Engineer: How does a binder cover exposed helical leucines and isoleucines while also satisfying the glutamates and backbone groups around them? That is the problem at this site on a nitrogenase-associated protein from Gammaproteobacteria.

The target is: MARVVFYEKPGCHNNTLQKQWLTDSGHEVIARNLLTEAWTAERLLPFLAARPVSEWFNPAAPAIKSGEVNPTQLSAQEALILLILQPLLIRRPLLQVDNEYRQGFDPEEVKTWIGLSVPSEDEGNTDIQTCHKTVPCAETKPL

The starting nanobody, numbered sequentially rather than by an antibody scheme, is: QVQLQESGGGLVQAGGSLRLSCAASGNHFGLRFMGWYRQAPGKEREFVAAISRGGSTEYADSVKGRFTISRDNAKNTVYLQMNSLKPEDTAVYYCASGGRKYWGQGTQVTVSS

A model of the two together, with the target as the first chain:
Amino acid sequence: MARVVFYEKPGCHNNTLQKQWLTDSGHEVIARNLLTEAWTAERLLPFLAARPVSEWFNPAAPAIKSGEVNPTQLSAQEALILLILQPLLIRRPLLQVDNEYRQGFDPEEVKTWIGLSVPSEDEGNTDIQTCHKTVPCAETKPL
Amino acid sequence: QVQLQESGGGLVQAGGSLRLSCAASGNHFGLRFMGWYRQAPGKEREFVAAISRGGSTEYADSVKGRFTISRDNAKNTVYLQMNSLKPEDTAVYYCASGGRKYWGQGTQVTVSS
């Protein structure tokens, strides 16, 4: 049993499912709103540093899809600046257990790390790590 | 295709102020991220400040409290208000998109002691 701080986009279907899997696996989940969190480079970098800079970014974000931001052309410092300026660019979720940090939700990685039981009907969902148009991240919430 | 044009550079006494402007053309909807960089003689280009379309800002530690970035989305223009200028702020200042895809030609700022 682990106490998982889970930084999410509220209303994201995939993040909701991931939290349910963690809870069903016997973990305590503490959800935080990634989009409104007071990020600094110091706070954010531990979640990201194990991966290449290009993997820090949400590929479904409008600035990425339009080509305004190309993560493969950014230094780590430049990437952190943009992610803090617009947290929607951050590839979700961010996970913290004690002093251990992860970005994204790969079921096999989480299973190895802290334990995870995924129901059979969900086992083949490879798009669980992002809120993409192919899997509704939230019902279209009018803004 | 976006073109960025800086203006407002010049010579100023230490402790003085300048306001830089960066006009973006060829962009009907504006860029989501805009920023300022600077390069002093013999040094690498360094980050100064950035602003999102929604008004969120980030600053280099060396300029926090002295510089203010702002933008006018209707005019596609970004500003850098530079107060309490020091000789070490002397550099060519560049406007850039936050993804570094587009760069201006630069404007010289010289702060005399």
């Amino acid at each position: 049993m682990a106490r998982v701080v889970f930084y999410e986009k509220p209303g994201c279907h995939n993040n909701t499912l991931q939290k349910q899997w963690l809870t069903d696996s016997g973990h305590e989940v503490i959800a935080r709103n990634l989009l409104t969190e007071a990020w600094t480079a110091e706070r954010l970098l531990p979640f990201l540093a194990a991966r290449p800079v290009s993997e820090w970014f949400n590929p479904a974000a409008p600035a990425i899809k339009s080509g305004e931001v190309n993560p493969t052309q950014l230094s780590a410092q430049e990437a952190l600046i943009l992610l803090i300026l617009q947290p929607l660019l951050i590839r979700r979720p961010l996970l913290q257990v004690d002093n251990e940090y992860r970005q994204g939700f790969d079921p096999e990685e989480v299973k190895t790390w802290i334990g995870l039981s995924v129901p059979s009907e969900d086992e083949g969902n490879t798009d669980i790590q992002t809120c993409h148009k192919t899997v509704p991240c939230a019902e279209t919430k009018p803004l | 295709q976006v073109q960025l044009q800086e203006s407002g550079g010049g010579l100023v006494q230490a402790g003085g102020s300048l306001r830089l402007s960066c006009a973006a053309s060829g962009n009907h909807f504006g860029l989501r991220f805009m920023g300022w960089y600077r390069q002093a003689p013999g040094k690498e280009r360094e980050f100064v400040a950035a602003i999102s379309r929604g008004g969120s800002t980030e600053y280099a530690d060396s300029v926090k409290g002295r510089f203010t970035i702002s933008r006018d989305n209707a005019k596609n223009t970004v500003y850098l208000q530079m107060n309490s200028l020091k000789p070490e702020d002397t550099a060519v200042y560049y406007c850039a998109s936050g993804g570094r895809k587009y760069w201006g030609q630069g404007t010289q700022v010289t702060v005399s002691s």

Analyst: Every structure and every substitution's effect here is inferred from computation, not measured. At the start, the binder's F33, in CDR1, lies against target V69, L82, L85, Q86 and L89. Binder F47 and E58 meet the helix around target I81, while binder R32 and R100 form salt bridges with target E68 and E78, respectively.

Engineer: True or false: L to P at position 31, R to I at position 32 and G to R at position 98 together weaken binding.

Analyst: True, predicted binding is far weaker, with no reliable placement on the target. The candidate gives up the salt bridge to target E68, constrains CDR1 with proline and puts a charge near target L82. Any of these could be responsible, and the starting design remains the baseline.

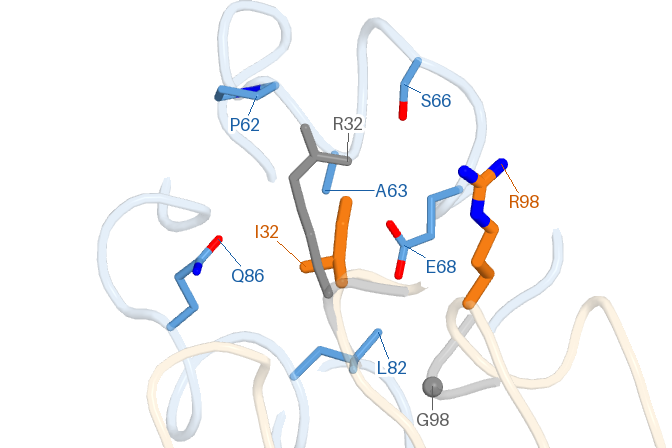
R to I at position 32 and G to R at position 98 near target E68 and L82, with old side chains gray, new ones orange and target residues blue. Dashes in these pictures mark polar contacts in a single prediction; the description keeps to bonds found in a majority of the models.

Engineer: What happens to affinity with R to N at position 32 and S to N at positions 52 and 56?

Analyst: Predicted affinity rises, making this the baseline. Binder N32 loses the salt bridge but keeps a backbone hydrogen bond to target E68 and adds a hydrogen bond to Q86. In CDR2, both serines only graze target L85, whereas both asparagines hydrogen-bond to its backbone. The amides' longer reach may help, though the credit is shared.

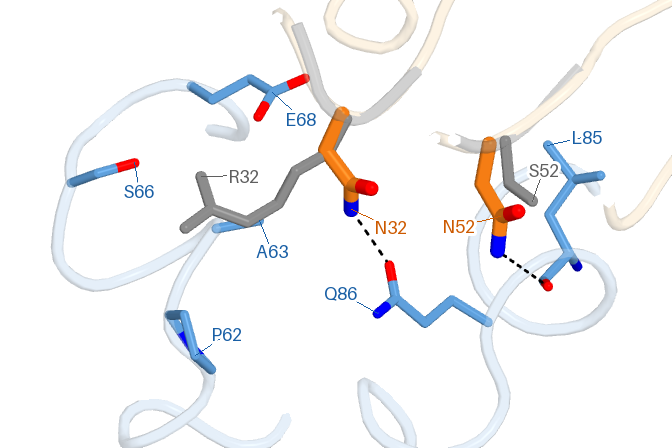
R to N at position 32 and S to N at position 52, with target E68, L85 and Q86.

Engineer: I'm thinking about L to Y at position 31, N to H at position 32 and R to Y at position 100. Worth it?

Analyst: Not for binding; little change is expected, so the baseline stays. Binder Y31 has less contact with target E68 than leucine does, and H32 keeps asparagine's hydrogen bonds. In CDR3, Y100 trades a salt bridge for packing against target L74, E78 and L82. Gains and losses may cancel.

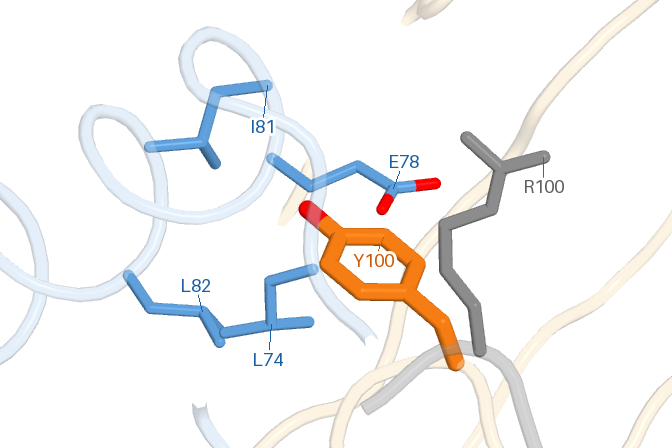
R to Y at position 100, with target L74, E78 and L82.

Engineer: I only have budget for candidates that improve binding. Does F to R at position 33 with G to F at position 98 qualify?

Analyst: It doesn't; computed binding drops sharply, and no dependable complex emerges. Replacing the binder's F33 ring with a charge among mostly nonpolar target residues is a plausible cause, but the added bulk at position 98 could also contribute.

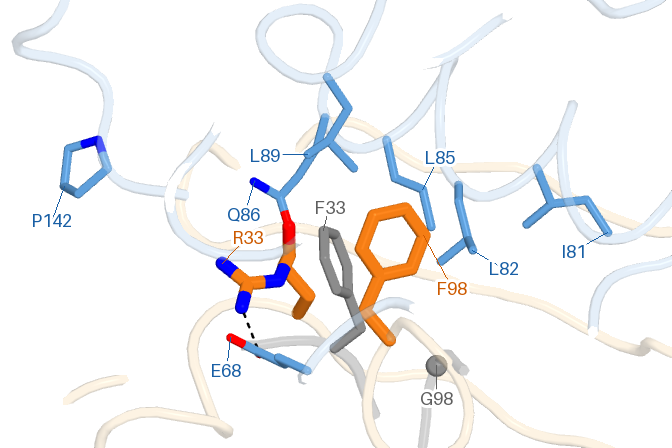
F to R at position 33 and G to F at position 98, with target I81, L82, L85 and L89.

Engineer: Would you expect K to G at position 101 to help the binder engage?

Analyst: No, it is predicted to hinder engagement severely, leaving the binding mode uncertain. Binder K101 has no consistent target contact in this baseline, so contacts don't explain the loss. Glycine might loosen CDR3, or the positive charge might matter near this acidic surface.

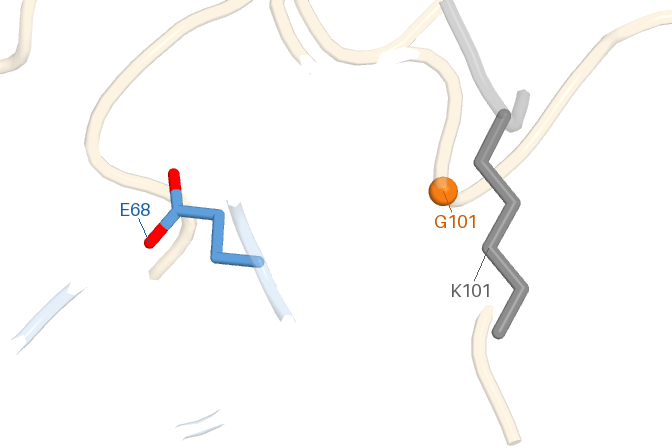
K to G at position 101, with target E68.

Engineer: If the binder carried L to R at position 31 and F to S at position 33, would binding get stronger?

Analyst: No, modelled binding weakens greatly instead, with no credible docked arrangement. Serine is too small and polar to replace the ring against the target's leucines. That seems the likelier cause, although the substitution at position 31, beside target E68, isn't isolated.

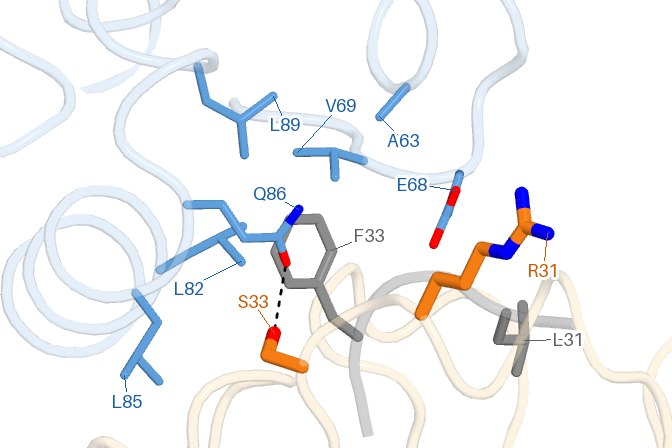
F to S at position 33 and L to R at position 31, with target E68, L82, L85 and L89.

Engineer: True or false: N to K at position 56 with E to V at position 58 makes a weaker binder.

Analyst: False, it is predicted to be stronger and becomes the baseline. Binder K56 lies along target L85 and shifts the hydrogen bond from that residue's backbone to I84's. Binder V58 contacts both I84 and L85, where glutamate reaches only L85. Valine and lysine's hydrocarbon stem probably suit this greasy helix, and the pair also makes the binder more positive.

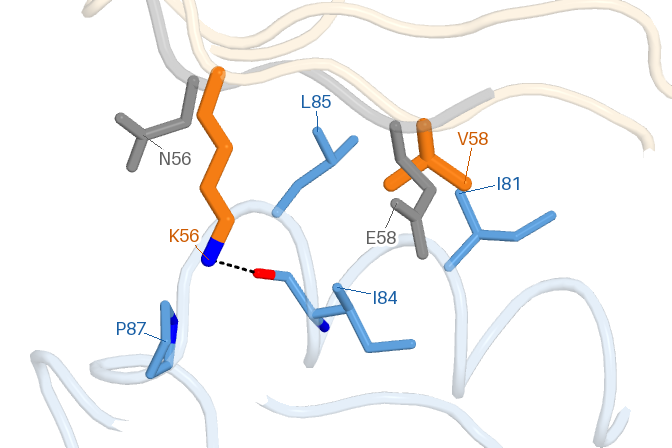
E to V at position 58 and N to K at position 56, with target I84 and L85.

Engineer: What happens to affinity with F to H at position 33 alone?

Analyst: Predicted affinity falls steeply, and the binder has no convincing seat on the target. Histidine keeps a ring but is smaller and more polar. The patch around target V69, L82, L85 and L89 apparently needs phenylalanine's hydrophobic surface.

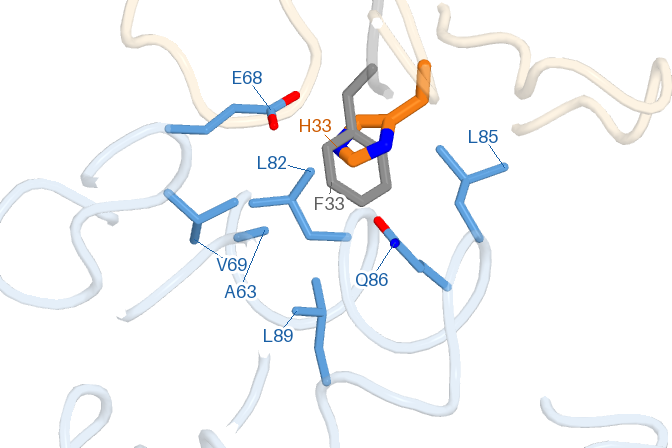
F to H at position 33, with target V69, L82, L85 and L89.

Engineer: I'm considering G to L at position 98. Worth it?

Analyst: Probably, yes. A gain is predicted, and this becomes the baseline. Glycine skims target E68, and leucine only brushes I81 and L82, but its neighbors shift. Binder F33 loses its backbone hydrogen bond to target E68 and gains packing against A63 and E68, while binder R100 leaves target E78 for E68. The benefit may come from this resettling more than from leucine's own contacts.

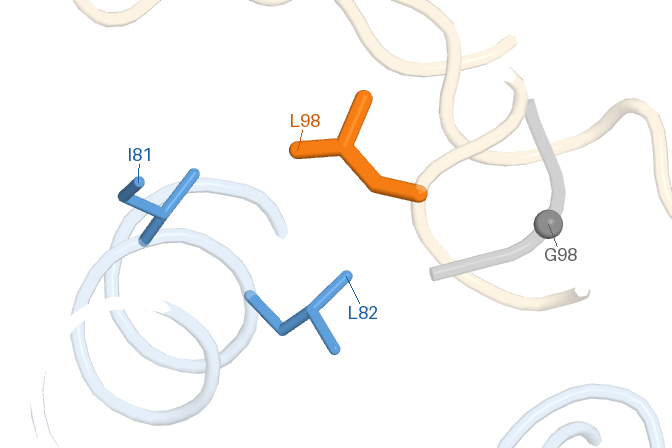
G to L at position 98, with the two designs overlaid beside target I81 and L82.

Engineer: Does N to W at position 52 with G to K at position 99 earn a place in my budget?

Analyst: It doesn't; expected binding goes down a long way. Binder W52 rests against target L85 and Q86 but loses the hydrogen bond to L85's backbone. Binder K99 presses on target E68, which glycine hardly reaches. Binder R100 returns to target E78, and K101 loses the bond it now makes to target Q73's backbone. Either substitution could be disrupting the fit.

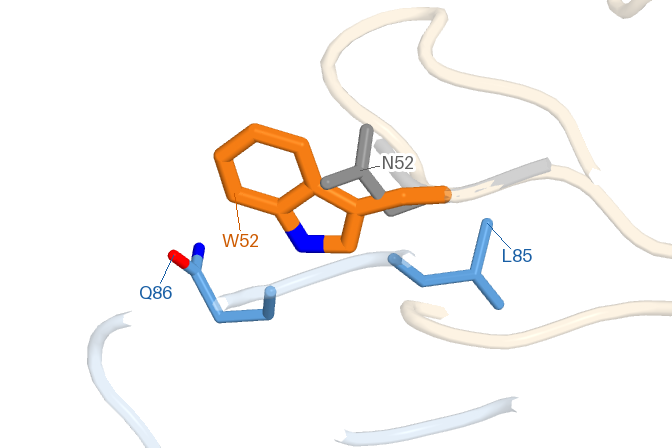
N to W at position 52, with target L85 and Q86.

Engineer: Would you expect L to M at position 31 to help?

Analyst: No, predicted engagement seems unaffected, so leucine stays. Both side chains make only glancing contact with target E68, which suggests that this swap has little to act on.

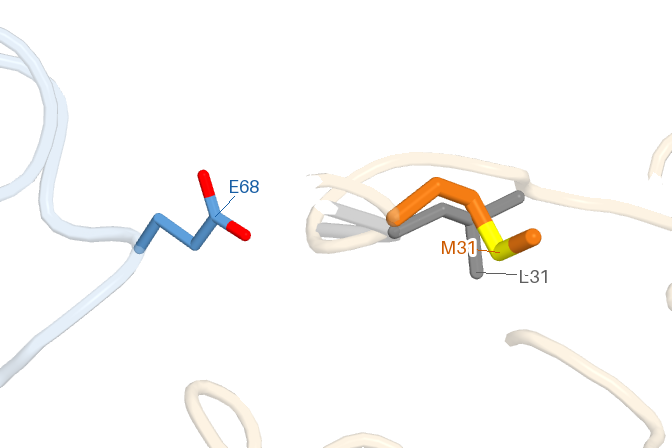
L to M at position 31, with target E68.

Engineer: If the binder carried F to M at position 33 and K to R at position 101, would it bind more strongly?

Analyst: No, it is predicted to weaken. Binder R101 preserves lysine's hydrogen bond to target Q73's backbone and its salt bridge to E78. Binder M33 keeps the target's leucines but loses A63, E68, V69 and Q86, and binder N32 loses its backbone bond to E68. A flexible chain probably covers this patch less well than a flat ring.

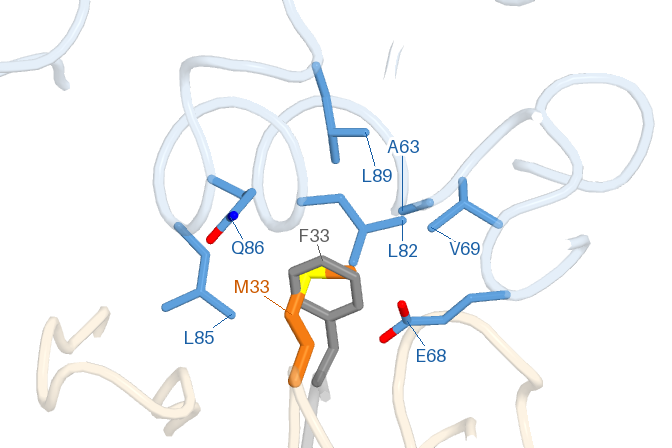
F to M at position 33, with target A63, V69, L82, L85 and L89.

Engineer: True or false: G to N at position 30, F to M at position 33 and V to Y at position 58 together weaken binding.

Analyst: True, computed binding is weaker. Binder N30 has no lasting contact, and M33 reaches only target L82 and L85. Binder Y58 trades target L85 for I81 and hydrogen-bonds to A41's backbone. Reduced coverage at position 33 is again a suspect, though not separable from the rest.

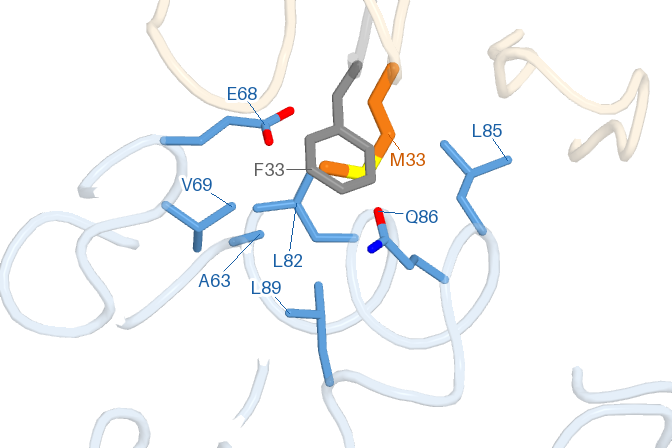
F to M at position 33, with target E68, L82, L85 and Q86.

Engineer: What happens to affinity when N to R at position 52 is introduced?

Analyst: Modelled affinity holds steady, so asparagine stays. Arginine keeps the hydrogen bond to target L85's backbone, adds packing against L85 and Q86, and hydrogen-bonds to Q86. The cost of ordering a long side chain may offset those additions.

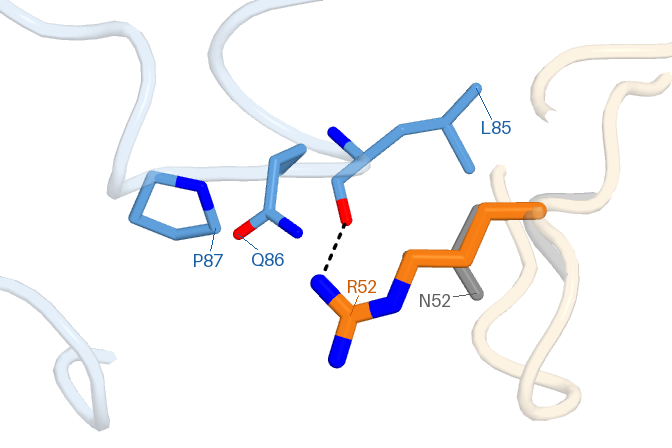
N to R at position 52, with target L85, Q86 and P87.

Engineer: How about N to R at position 32 with N to S at position 52? Worth it?

Analyst: Not for binding; no real change is expected, and the baseline stands. Both restore starting residues. Binder R32 regains its salt bridge to target E68, while S52 loses the bond to target L85's backbone. These may balance, or neither may matter much here.

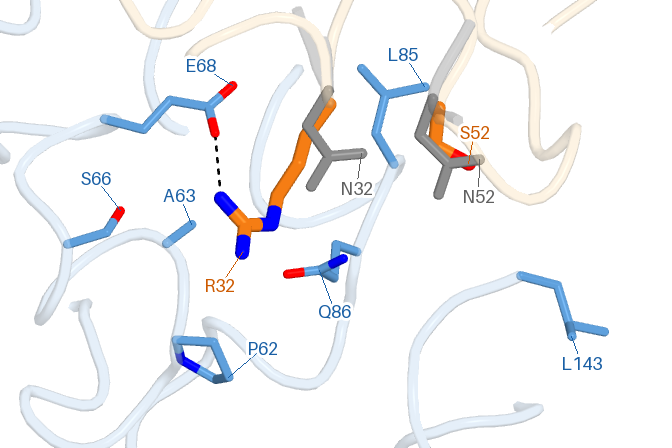
N to R at position 32 and N to S at position 52, with target A63, E68, L85 and L143.

Engineer: On the same budget, does A to D at position 50 qualify?

Analyst: It doesn't; predicted binding falls heavily. Both side chains sit against target L85, but aspartate brings a charge to a nonpolar contact, probably shedding water without a compensating partner. Binder F33 also loses contact with target A63 and E68.

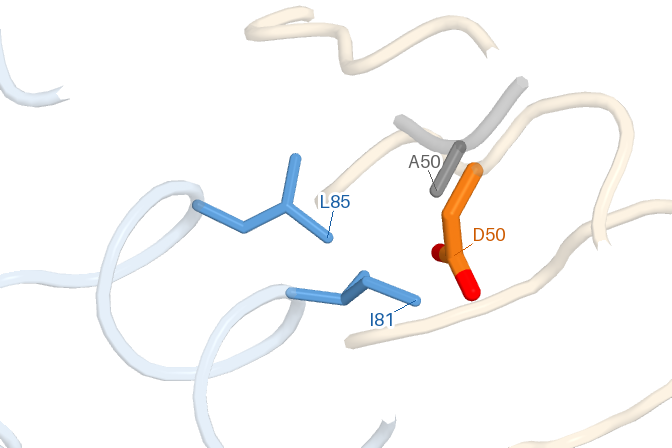
A to D at position 50, with target I81 and L85.

Engineer: Which design comes out best overall?

Analyst: The baseline carrying R to N at position 32, S to N at position 52, S to K at position 56, E to V at position 58 and G to L at position 98. It is predicted to bind far better than the start, with a confidently modelled interface.

Its sequence is: QVQLQESGGGLVQAGGSLRLSCAASGNHFGLNFMGWYRQAPGKEREFVAAINRGGKTVYADSVKGRFTISRDNAKNTVYLQMNSLKPEDTAVYYCASLGRKYWGQGTQVTVSS

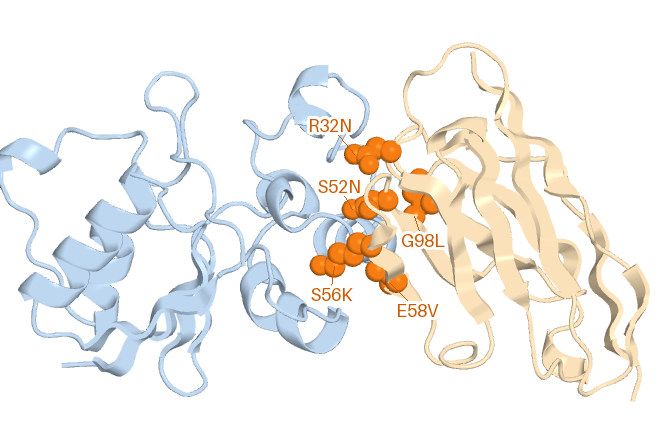
The whole final complex, with the target pale blue, the binder pale orange and side chains that differ from the start as orange spheres.

Engineer: So what does this target want from a binder?

Analyst: The predictions favor a hydrophobic center, with binder F33 spanning the patch around target V69, L82, L85 and L89. Binder F47, a small A50 and V58 cover target I81, I84 and L85, and leucine beats glycine at position 98.

Around that center, they favor hydrogen bonds to the target's backbone: binder N52 to L85, K56 to I84, R100 to G67 and K101 to Q73, with K101 also pairing with target E78. Arginine serves as well as asparagine at position 52. Position 32 holds target E68 through its own backbone, which may explain its tolerance of different polar side chains.

They argue against histidine at position 33, aspartate at 50 and glycine at 101. Every other candidate replacing F33 also loses, as does tryptophan at 52 combined with lysine at 99. The favored binder keeps its center nonpolar and its charges at the rim.